Shaping a minibinder against bacterial thiamine diphosphokinase

A phenylalanine stood out at this site on bacterial thiamine diphosphokinase, the enzyme that converts thiamine to its diphosphate. Its ring lay at the end of an exposed strand, next to a helix, and a 65-residue minibinder reached across both. All structures and effects described here came from a structure prediction model, so real binding may differ.

Target sequence: MKTLILANGDLTVSRELLHLAENADYLIAADGGARHCLQLGRQPDALVGDMDSISRELLQKYEAAGAILLRFPARKNATDLELAVDHAITQGATEIVFAGILGGRWDMSLANILLLAHNKYKNVPCTLIGDTCIIHVLHPGKHQFATKVHQRASLLPLTGEVRDVSLTGFEYPLDHFTIAYGSSRGLSNFTVSDTVTVEHATSVLLLIFSEN

Starting binder: MRRLTERELEVLRRAFEVARRFAESRGIDPDEEITIKWGPGGSSGAYVFRNESEFEEYVREVRSQ

Folding the sequences together gives this model.
């Protein structure tokens, strides 16, 4: 089950995102993310949060269309994203794409990335779509991505030293290389193939595709 | 108002499990803070469960007949 999660942040509607929304098997709107469903032309399958940022009219429309509401009152320092991710997984998500999750406040964007590095999410591929970048959260294993040739790509250790990194399809390949935590070694690579692979043995590694 | 199917009951059971664990991890009483509302199949009405205990009582009633 391919799941799309729409969060509170601003969202640039692209043809690629419209296609993802049309083809998602399950769509979750986290609180203010519900507003994005109109722009994407897709009704949510689930609404999560306190619902204080969605109009009563729109809420009733989605309920009448069969959306499940998971209402949880707002609290200080509470976020709806973890609840949305856990709901997706227990409903059978095999991969999750996020939109409206990056940008604006850096503390929120960073917190969202750190959440997805939690070991409980190690078996569900997570992809975060921002305005000018795409972030893949890579738990240990082998990963393959379709990409454009000559796209800027960076690899960042998130949770510690990343051992046995092997890259194919990049300008600067690696073969069982250890990237130290805090190292700039993985920054500013480029794709040279329309298919790339990343494999690593330990810790969480971010793969960030950026606009040139 | 139609009876929920076993598949729909399982969807709700999983939703309450996730919501309860989330509330507990935040030090929030799950019996006070979680409401799940769902009308599967659209506009024919929705069930409202104000807490997990109400849901479990509904499940017991449905399964006892």
């Amino acid at each position: 089950m391919k799941t799309l999660i729409l969060a509170n942040g601003d969202l640039t509607v692209s043809r690629e995102l419209l296609h993802l929304a049309e083809n998602a098997d399950y769509l979750i709107a986290a609180d203010g993310g519900a507003r994005h469903c109109l722009q994407l032309g897709r009704q949510p399958d689930a609404l999560v949060g306190d619902m204080d940022s969605i109009s009563r009219e729109l809420l009733q429309k989605y309920e009448a269309a069969g959306a499940i509401l998971l209402r949880f009152p707002a609290r200080k320092n509470a976020t709806d994203l973890e609840l949305a991710v856990d709901h997706a997984i227990t409903q059978g998500a095999t991969e999750i794409v996020f939109a409206g999750i990056l940008g604006g406040r850096w503390d929120m964007s960073l917190a969202n990335i750190l959440l997805l590095a939690h070991n409980k999410y190690k078996n569900v591929p997570c992809t975060l779509i921002g305005d000018t970048c795409i972030i893949h959260v890579l738990h240990p294993g082998k990963h393959q991505f379709a990409t454009k040739v000559h796209q800027r790509a960076s690899l960042l250790p998130l949770t510690g030293e990343v051992r046995d990194v092997s890259l194919t399809g990049f300008e600067y390949p690696l073969d069982h290389f250890t990237i130290a935590y805090g190292s700039s070694r993985g920054l500013s690579n480029f794709t040279v193939s329309d298919t790339v692979t990343v494999e690593h043995a330990t810790s969480v590694l971010l793969l960030i595709f950026s606009e040139n | 108002m139609r009876r929920l199917t076993e598949r729909e009951l399982e969807v709700l059971r999983r939703a309450f499990e996730v919501a309860r664990r989330f509330a507990e991890s935040r030090g929030i009483d799950p019996d006070e803070e979680i409401t799940i509302k769902w009308g599967p199949g659209g506009s024919s009405g929705a069930y409202v469960f104000r807490n997990e205990s109400e849901f479990e009582e509904y499940v017991r009633e449905v399964r006892s007949q």

That ring was the target's Phe72. The binder's first helix lay over it and along the target helix running from Glu82 to Gln91, while the binder's first strand paired with the backbone of target Leu69 and Arg71. Each step applied its swaps to the baseline, the best design up to that point.

We begin with Arg14→His/Arg21→Met, which was computed to be strongly unfavorable. In the binder's helix, Arg14 had rested against target Thr90 and hydrogen-bonded to its backbone, while Arg21 only grazed that threonine. Afterward the model could not place the binder reliably. Both swaps removed positive charge near the end of the target helix, but their effects could not be separated.

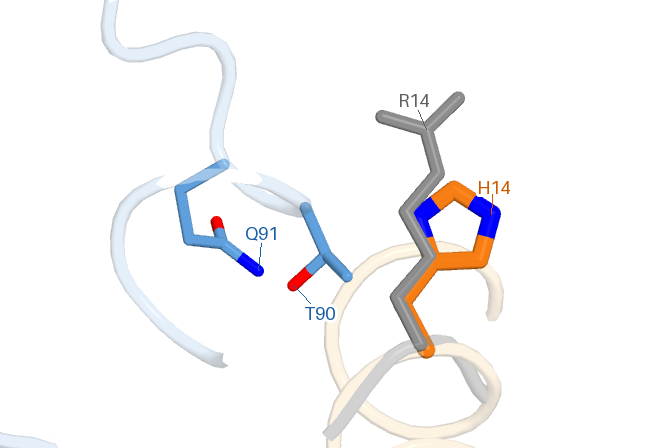
Arg14→His beside target Thr90 and Gln91, with the old side chain in gray, the new one in orange and the target's residues in blue. Here and below, any dashes link polar atoms that lie close in one sampled model; the discussion ignores those that don't recur across predictions.

With Val11→Thr, the design was expected to be a much weaker binder. Val11, early in the binder's helix, had made a backbone hydrogen bond with target Gln91. Threonine lost it and only brushed Ile68 and Gln91, although binder Arg26 gained contact with target Ala78. Threonine is similar to valine in shape but carries a hydroxyl, so this spot probably preferred a nonpolar side chain.

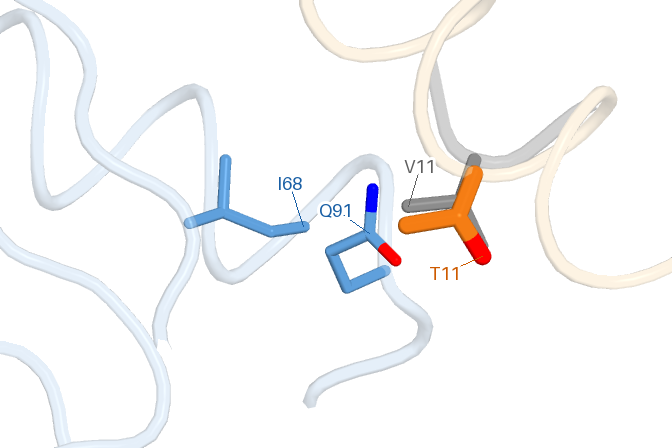
Val11→Thr near target Ile68 and Gln91.

On the binder's strand, Ile36→Ala/Lys37→Arg was computed to be unfavorable. Ile36 had nestled against target Ile68 and Leu70, whereas alanine hardly reached the surface, and binder Ala15 lost its contact with Leu70 too. Arginine kept the lysine's salt bridge to target Glu63 and its backbone bond and contact with Leu69. The missing hydrophobic bulk at 36 was therefore the likelier cause.

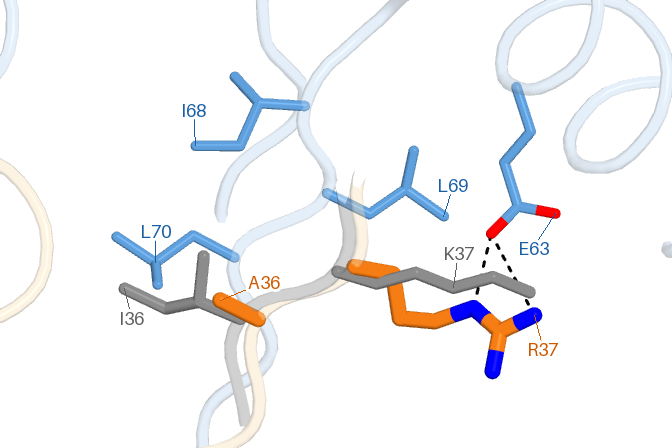
Ile36→Ala and Lys37→Arg with target Glu63, Ile68, Leu69 and Leu70.

Phe22→Leu/Lys37→Leu gave what was expected to be a weaker binder. Leucine at helix position 22 met the same target residues as the ring had, Phe72, Glu82 and Leu83, and binder Ile28 gained contact with target Pro73. Leucine at 37 kept the backbone bond to Leu69 but could not form the salt bridge with Glu63. The lost charge, the lost aromatic surface or both may have mattered.

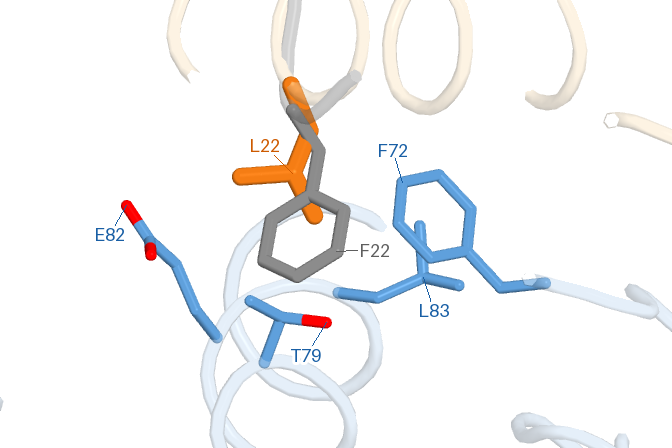
Phe22→Leu among target Phe72, Thr79, Glu82 and Leu83.

The pair Ala19→Gln/Glu33→Arg was computed to be highly unfavorable. Binder Ala19 had sat just within reach of target Phe72 and Leu83, and Glu33, in the binder's loop, had leaned on Pro73 and formed a salt bridge with Arg75. No dependable complex emerged. A polar amide facing hydrophobic residues and a positive charge facing Arg75 were both plausible liabilities.

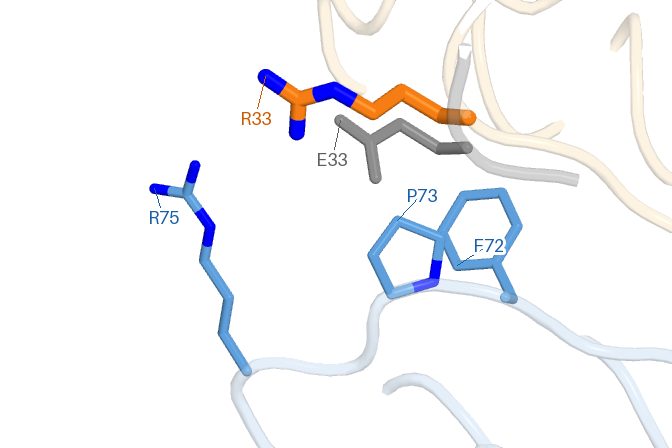
Glu33→Arg near target Phe72, Pro73 and Arg75.

A far weaker binder was also expected from Val18→Ile/Glu33→Val. Binder Val18 had fitted against Asp86, His87 and Thr90 on the target helix, and after the swaps the binder's position became uncertain. Isoleucine may have crowded that fit, and valine at 33 could not pair with the charge of target Arg75, but neither was tested alone.

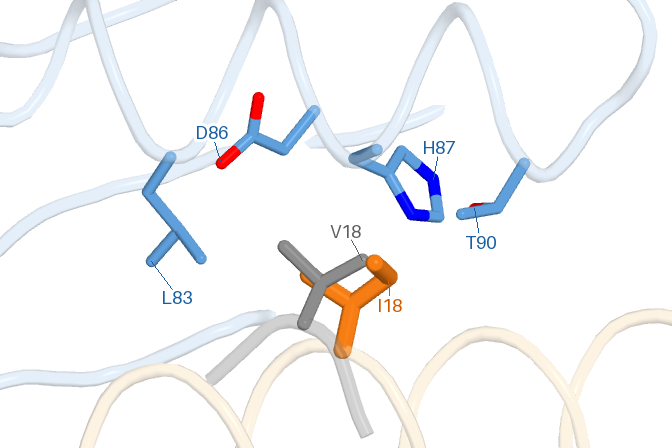
Val18→Ile against target Leu83, Asp86, His87 and Thr90.

Next came Val11→Ile/Gly39→Arg, computed to be favorable. Isoleucine preserved the backbone hydrogen bond with target Gln91. In the loop after the binder's strand, Gly39 had skimmed target Gly66, and arginine extended that faint contact to Glu63 and Ala64. Binder Ile36 lost its contact with Ile68. These contacts did not explain the gain, though isoleucine suits a helix better than valine and arginine brought positive charge near Glu63. Both swaps entered the baseline.

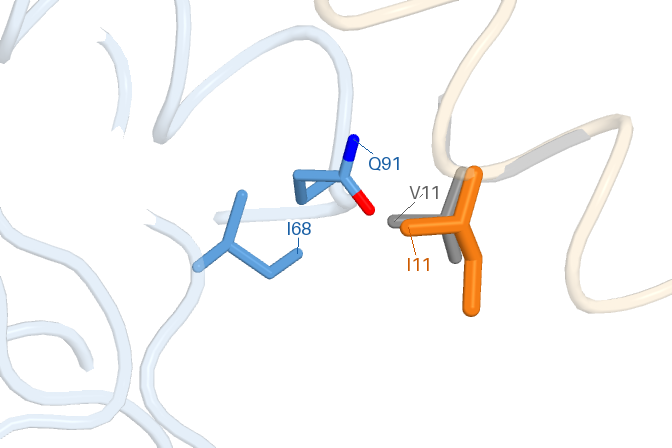
Val11→Ile near target Ile68 and Gln91.

Thr35→Glu, made alone, produced a design expected to be a stronger binder. Threonine on the binder's strand had paired with target Arg71 through the backbone. Glutamate kept that bond and added a salt bridge to the same arginine, although binder Lys37 lost its own with Glu63. An acid beside this positive residue seemed a good match, and Glu35 was carried forward.

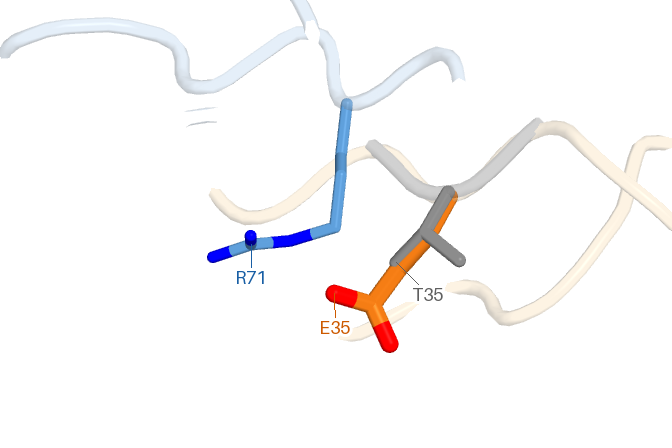
Thr35→Glu beside target Arg71.

Ala23→Met/Arg26→Gln was computed to be roughly neutral. In the binder's helix, Ala23 had touched target Phe72, while methionine found no lasting partner, and binder Phe22 also slipped off that ring. Arg26 lay only loosely near target Asn77, Ala78 and Thr79 in this baseline, and glutamine was similarly loose near Thr79 and Glu82. Why the lost contacts cost so little was unclear. The baseline stayed unchanged.

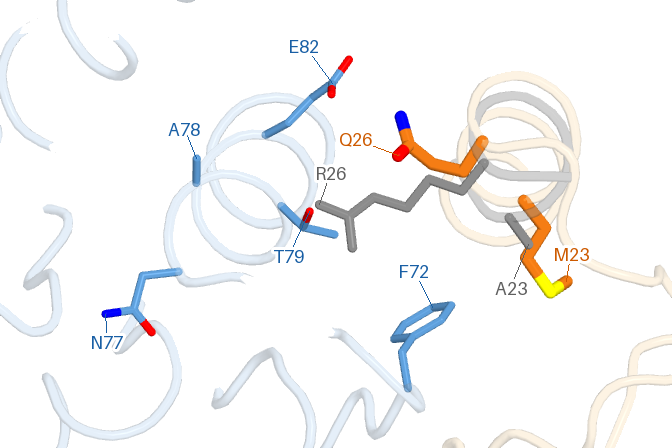
Ala23→Met and Arg26→Gln with target Phe72, Asn77, Ala78, Thr79 and Glu82.

For Ala23→Tyr/Trp38→Asn, the computed effect was sharply unfavorable. Trp38, at the end of the binder's strand, had covered target Ile68 and hydrogen-bonded to the backbone of Gly66, while Ala23 had touched Phe72. The model no longer settled on a convincing arrangement. Asparagine could hardly replace the broad tryptophan ring, and tyrosine may have been awkward beside Phe72.

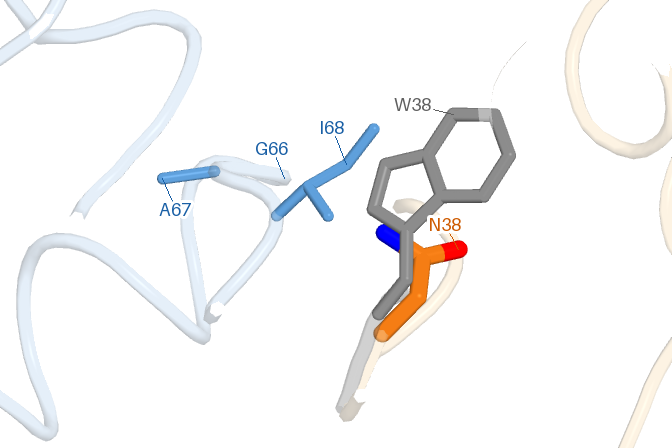
Trp38→Asn near target Gly66, Ala67 and Ile68.

Ala15→Gln/Glu33→Tyr left a design expected to be a much weaker binder. Binder Ala15 had lightly touched target Leu70, His87 and Gln91, and glutamine now pressed against His87 and hydrogen-bonded to it. Tyrosine kept the glutamate's contact with Pro73 and added contact and a hydrogen bond with Arg75. However, binder Ile11 lost its bond with Gln91, and Val18 came away from His87. The new bonds may have come at the price of a poorly seated helix.

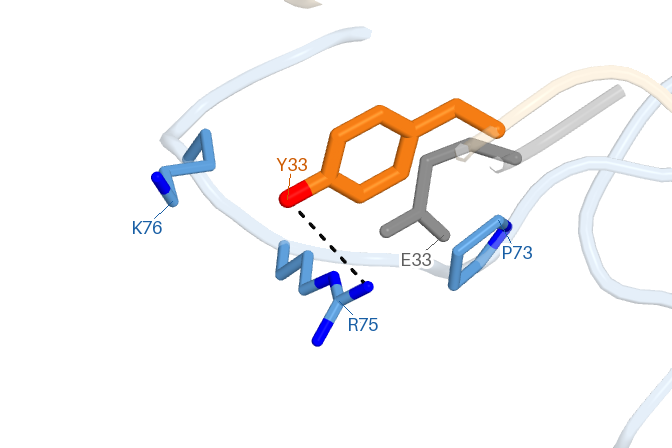
Glu33→Tyr with target Pro73, Arg75 and Lys76.

The step Arg14→Tyr/Glu35→Ala was computed to be unfavorable. Tyrosine still lay against target Thr90 but lacked the arginine's hydrogen bond, and binder Val18 lost contact with His87. Alanine kept the backbone pairing with target Arg71 and gave up the salt bridge. That agreed with the earlier benefit of Glu35, although tyrosine may have contributed to the loss.

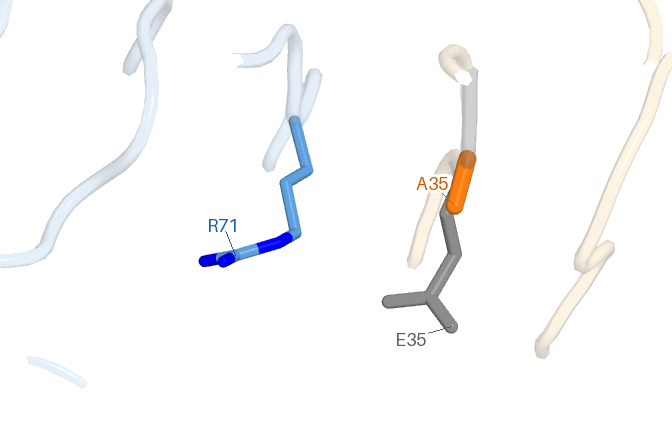
Glu35→Ala beside target Arg71.

From Arg14→Lys/Ala19→Leu came a design expected to be a stronger binder. Lysine stayed against target Thr90 without the hydrogen bond, which suggested that this bond was dispensable. Where binder Ala19 had only approached target Leu70 and Leu83, leucine settled against both and against Phe72. Binder Ile36 regained Ile68, while Ile34 lost Phe72. Filling this hydrophobic hollow was the likeliest source of the gain, though the swaps were not separated. Both joined the baseline.

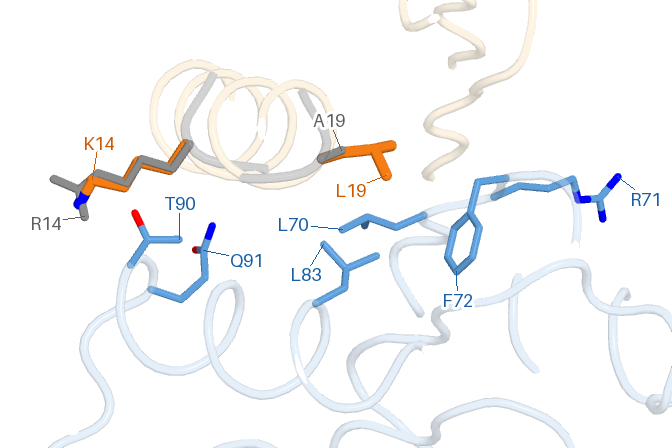
Arg14→Lys and Ala19→Leu with target Leu70, Arg71, Phe72, Leu83, Thr90 and Gln91.

Leu19→Gly/Trp38→Phe was computed to be unfavorable. Glycine, which also tends to destabilize helices, left only a trace of contact with target Phe72. Phenylalanine still covered Ile68 but had no ring nitrogen to bond with Gly66. Elsewhere, binder Leu12, Phe22 and Ile34 picked up target contacts while Ile28 and Ile36 shed some. The rearrangement apparently did not make up for the emptied hollow and missing bond.

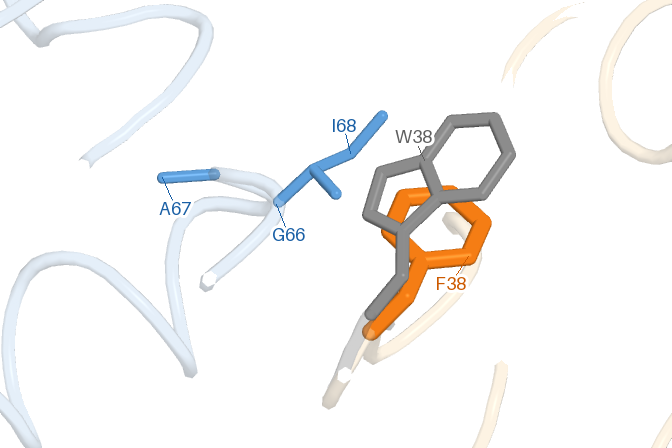
Trp38→Phe near target Gly66, Ala67 and Ile68.

With Ile34→Leu/Ala46→Pro, both in binder loops, a weaker binder was expected. Leucine made firmer contact with target Phe72 than isoleucine had, while proline lost the alanine's slight touch on Glu63. Binder Phe22 gained target Glu82 and Ala23 gained Phe72, but Ile28 lost Pro73. The contacts offered no clear explanation, and proline may have strained the binder's own backbone.

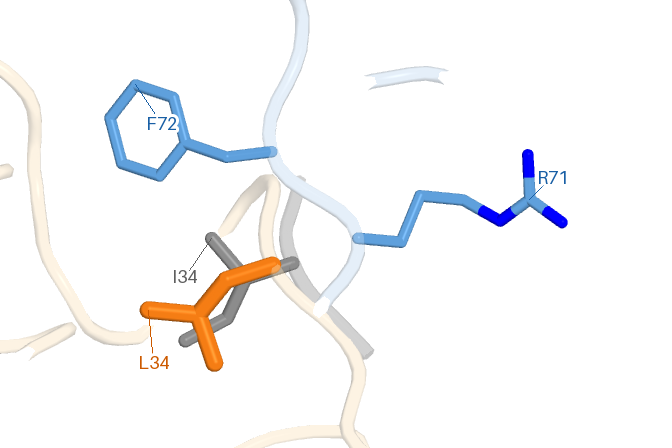
Ile34→Leu beside target Arg71 and Phe72.

Leu12→Ile/Trp38→Ile was computed to be unfavorable. Either residue at binder position 12 merely grazed target Ile68. Isoleucine at 38 lost both the tryptophan's hydrogen bond to Gly66 and its cover over Ile68. Despite new contacts from the binder's helix, Glu33 lost its salt bridge with target Arg75, and Ile36 left Leu70. Removing tryptophan seemed the more consequential swap.

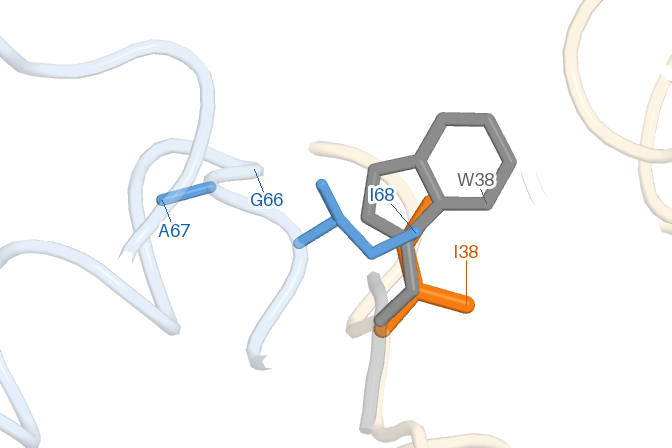
Trp38→Ile near target Gly66, Ala67 and Ile68.

The best design overall carried Val11→Ile/Arg14→Lys/Ala19→Leu/Thr35→Glu/Gly39→Arg. It was expected to be a much stronger binder than the start, and its interface was modelled with confidence.

Final binder: MRRLTERELEILRKAFEVLRRFAESRGIDPDEEIEIKWRPGGSSGAYVFRNESEFEEYVREVRSQ

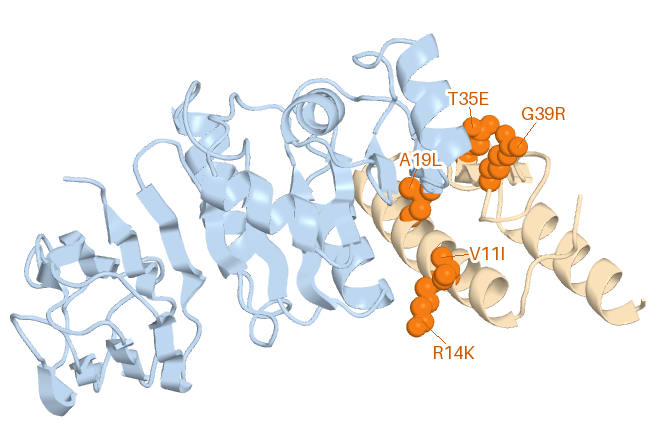
The whole final complex, with the target in pale blue, the binder in pale orange and the side chains that differ from the start as orange spheres.

So what did this target want? The predictions favored hydrophobic cover over its Ile68, Leu70, Phe72 and Leu83, supplied by binder Leu19, Phe22, Ile28 and Ile36. Along the target helix, they favored a nonpolar residue at binder position 11, a small alanine at 15, a compact valine at 18 and a long positive side chain at 14.

Along the target strand, they favored backbone pairing through binder positions 35 and 37, followed by Trp38, which could both cover Ile68 and bond to Gly66. Acids at binder 33 and 35 suited target Arg75 and Arg71, although the salt bridge from Glu35 did not persist in the final model. Positive residues at 26 and 37 faced target Glu82 and Glu63, with less evidence that they were needed.

The predictions argued against threonine at binder position 11 and against designs that shrank 19 or 36, replaced Trp38 or removed the acid at 33. Apart from the threonine, those warnings came from paired swaps, so they applied more firmly to the combinations than to any single residue.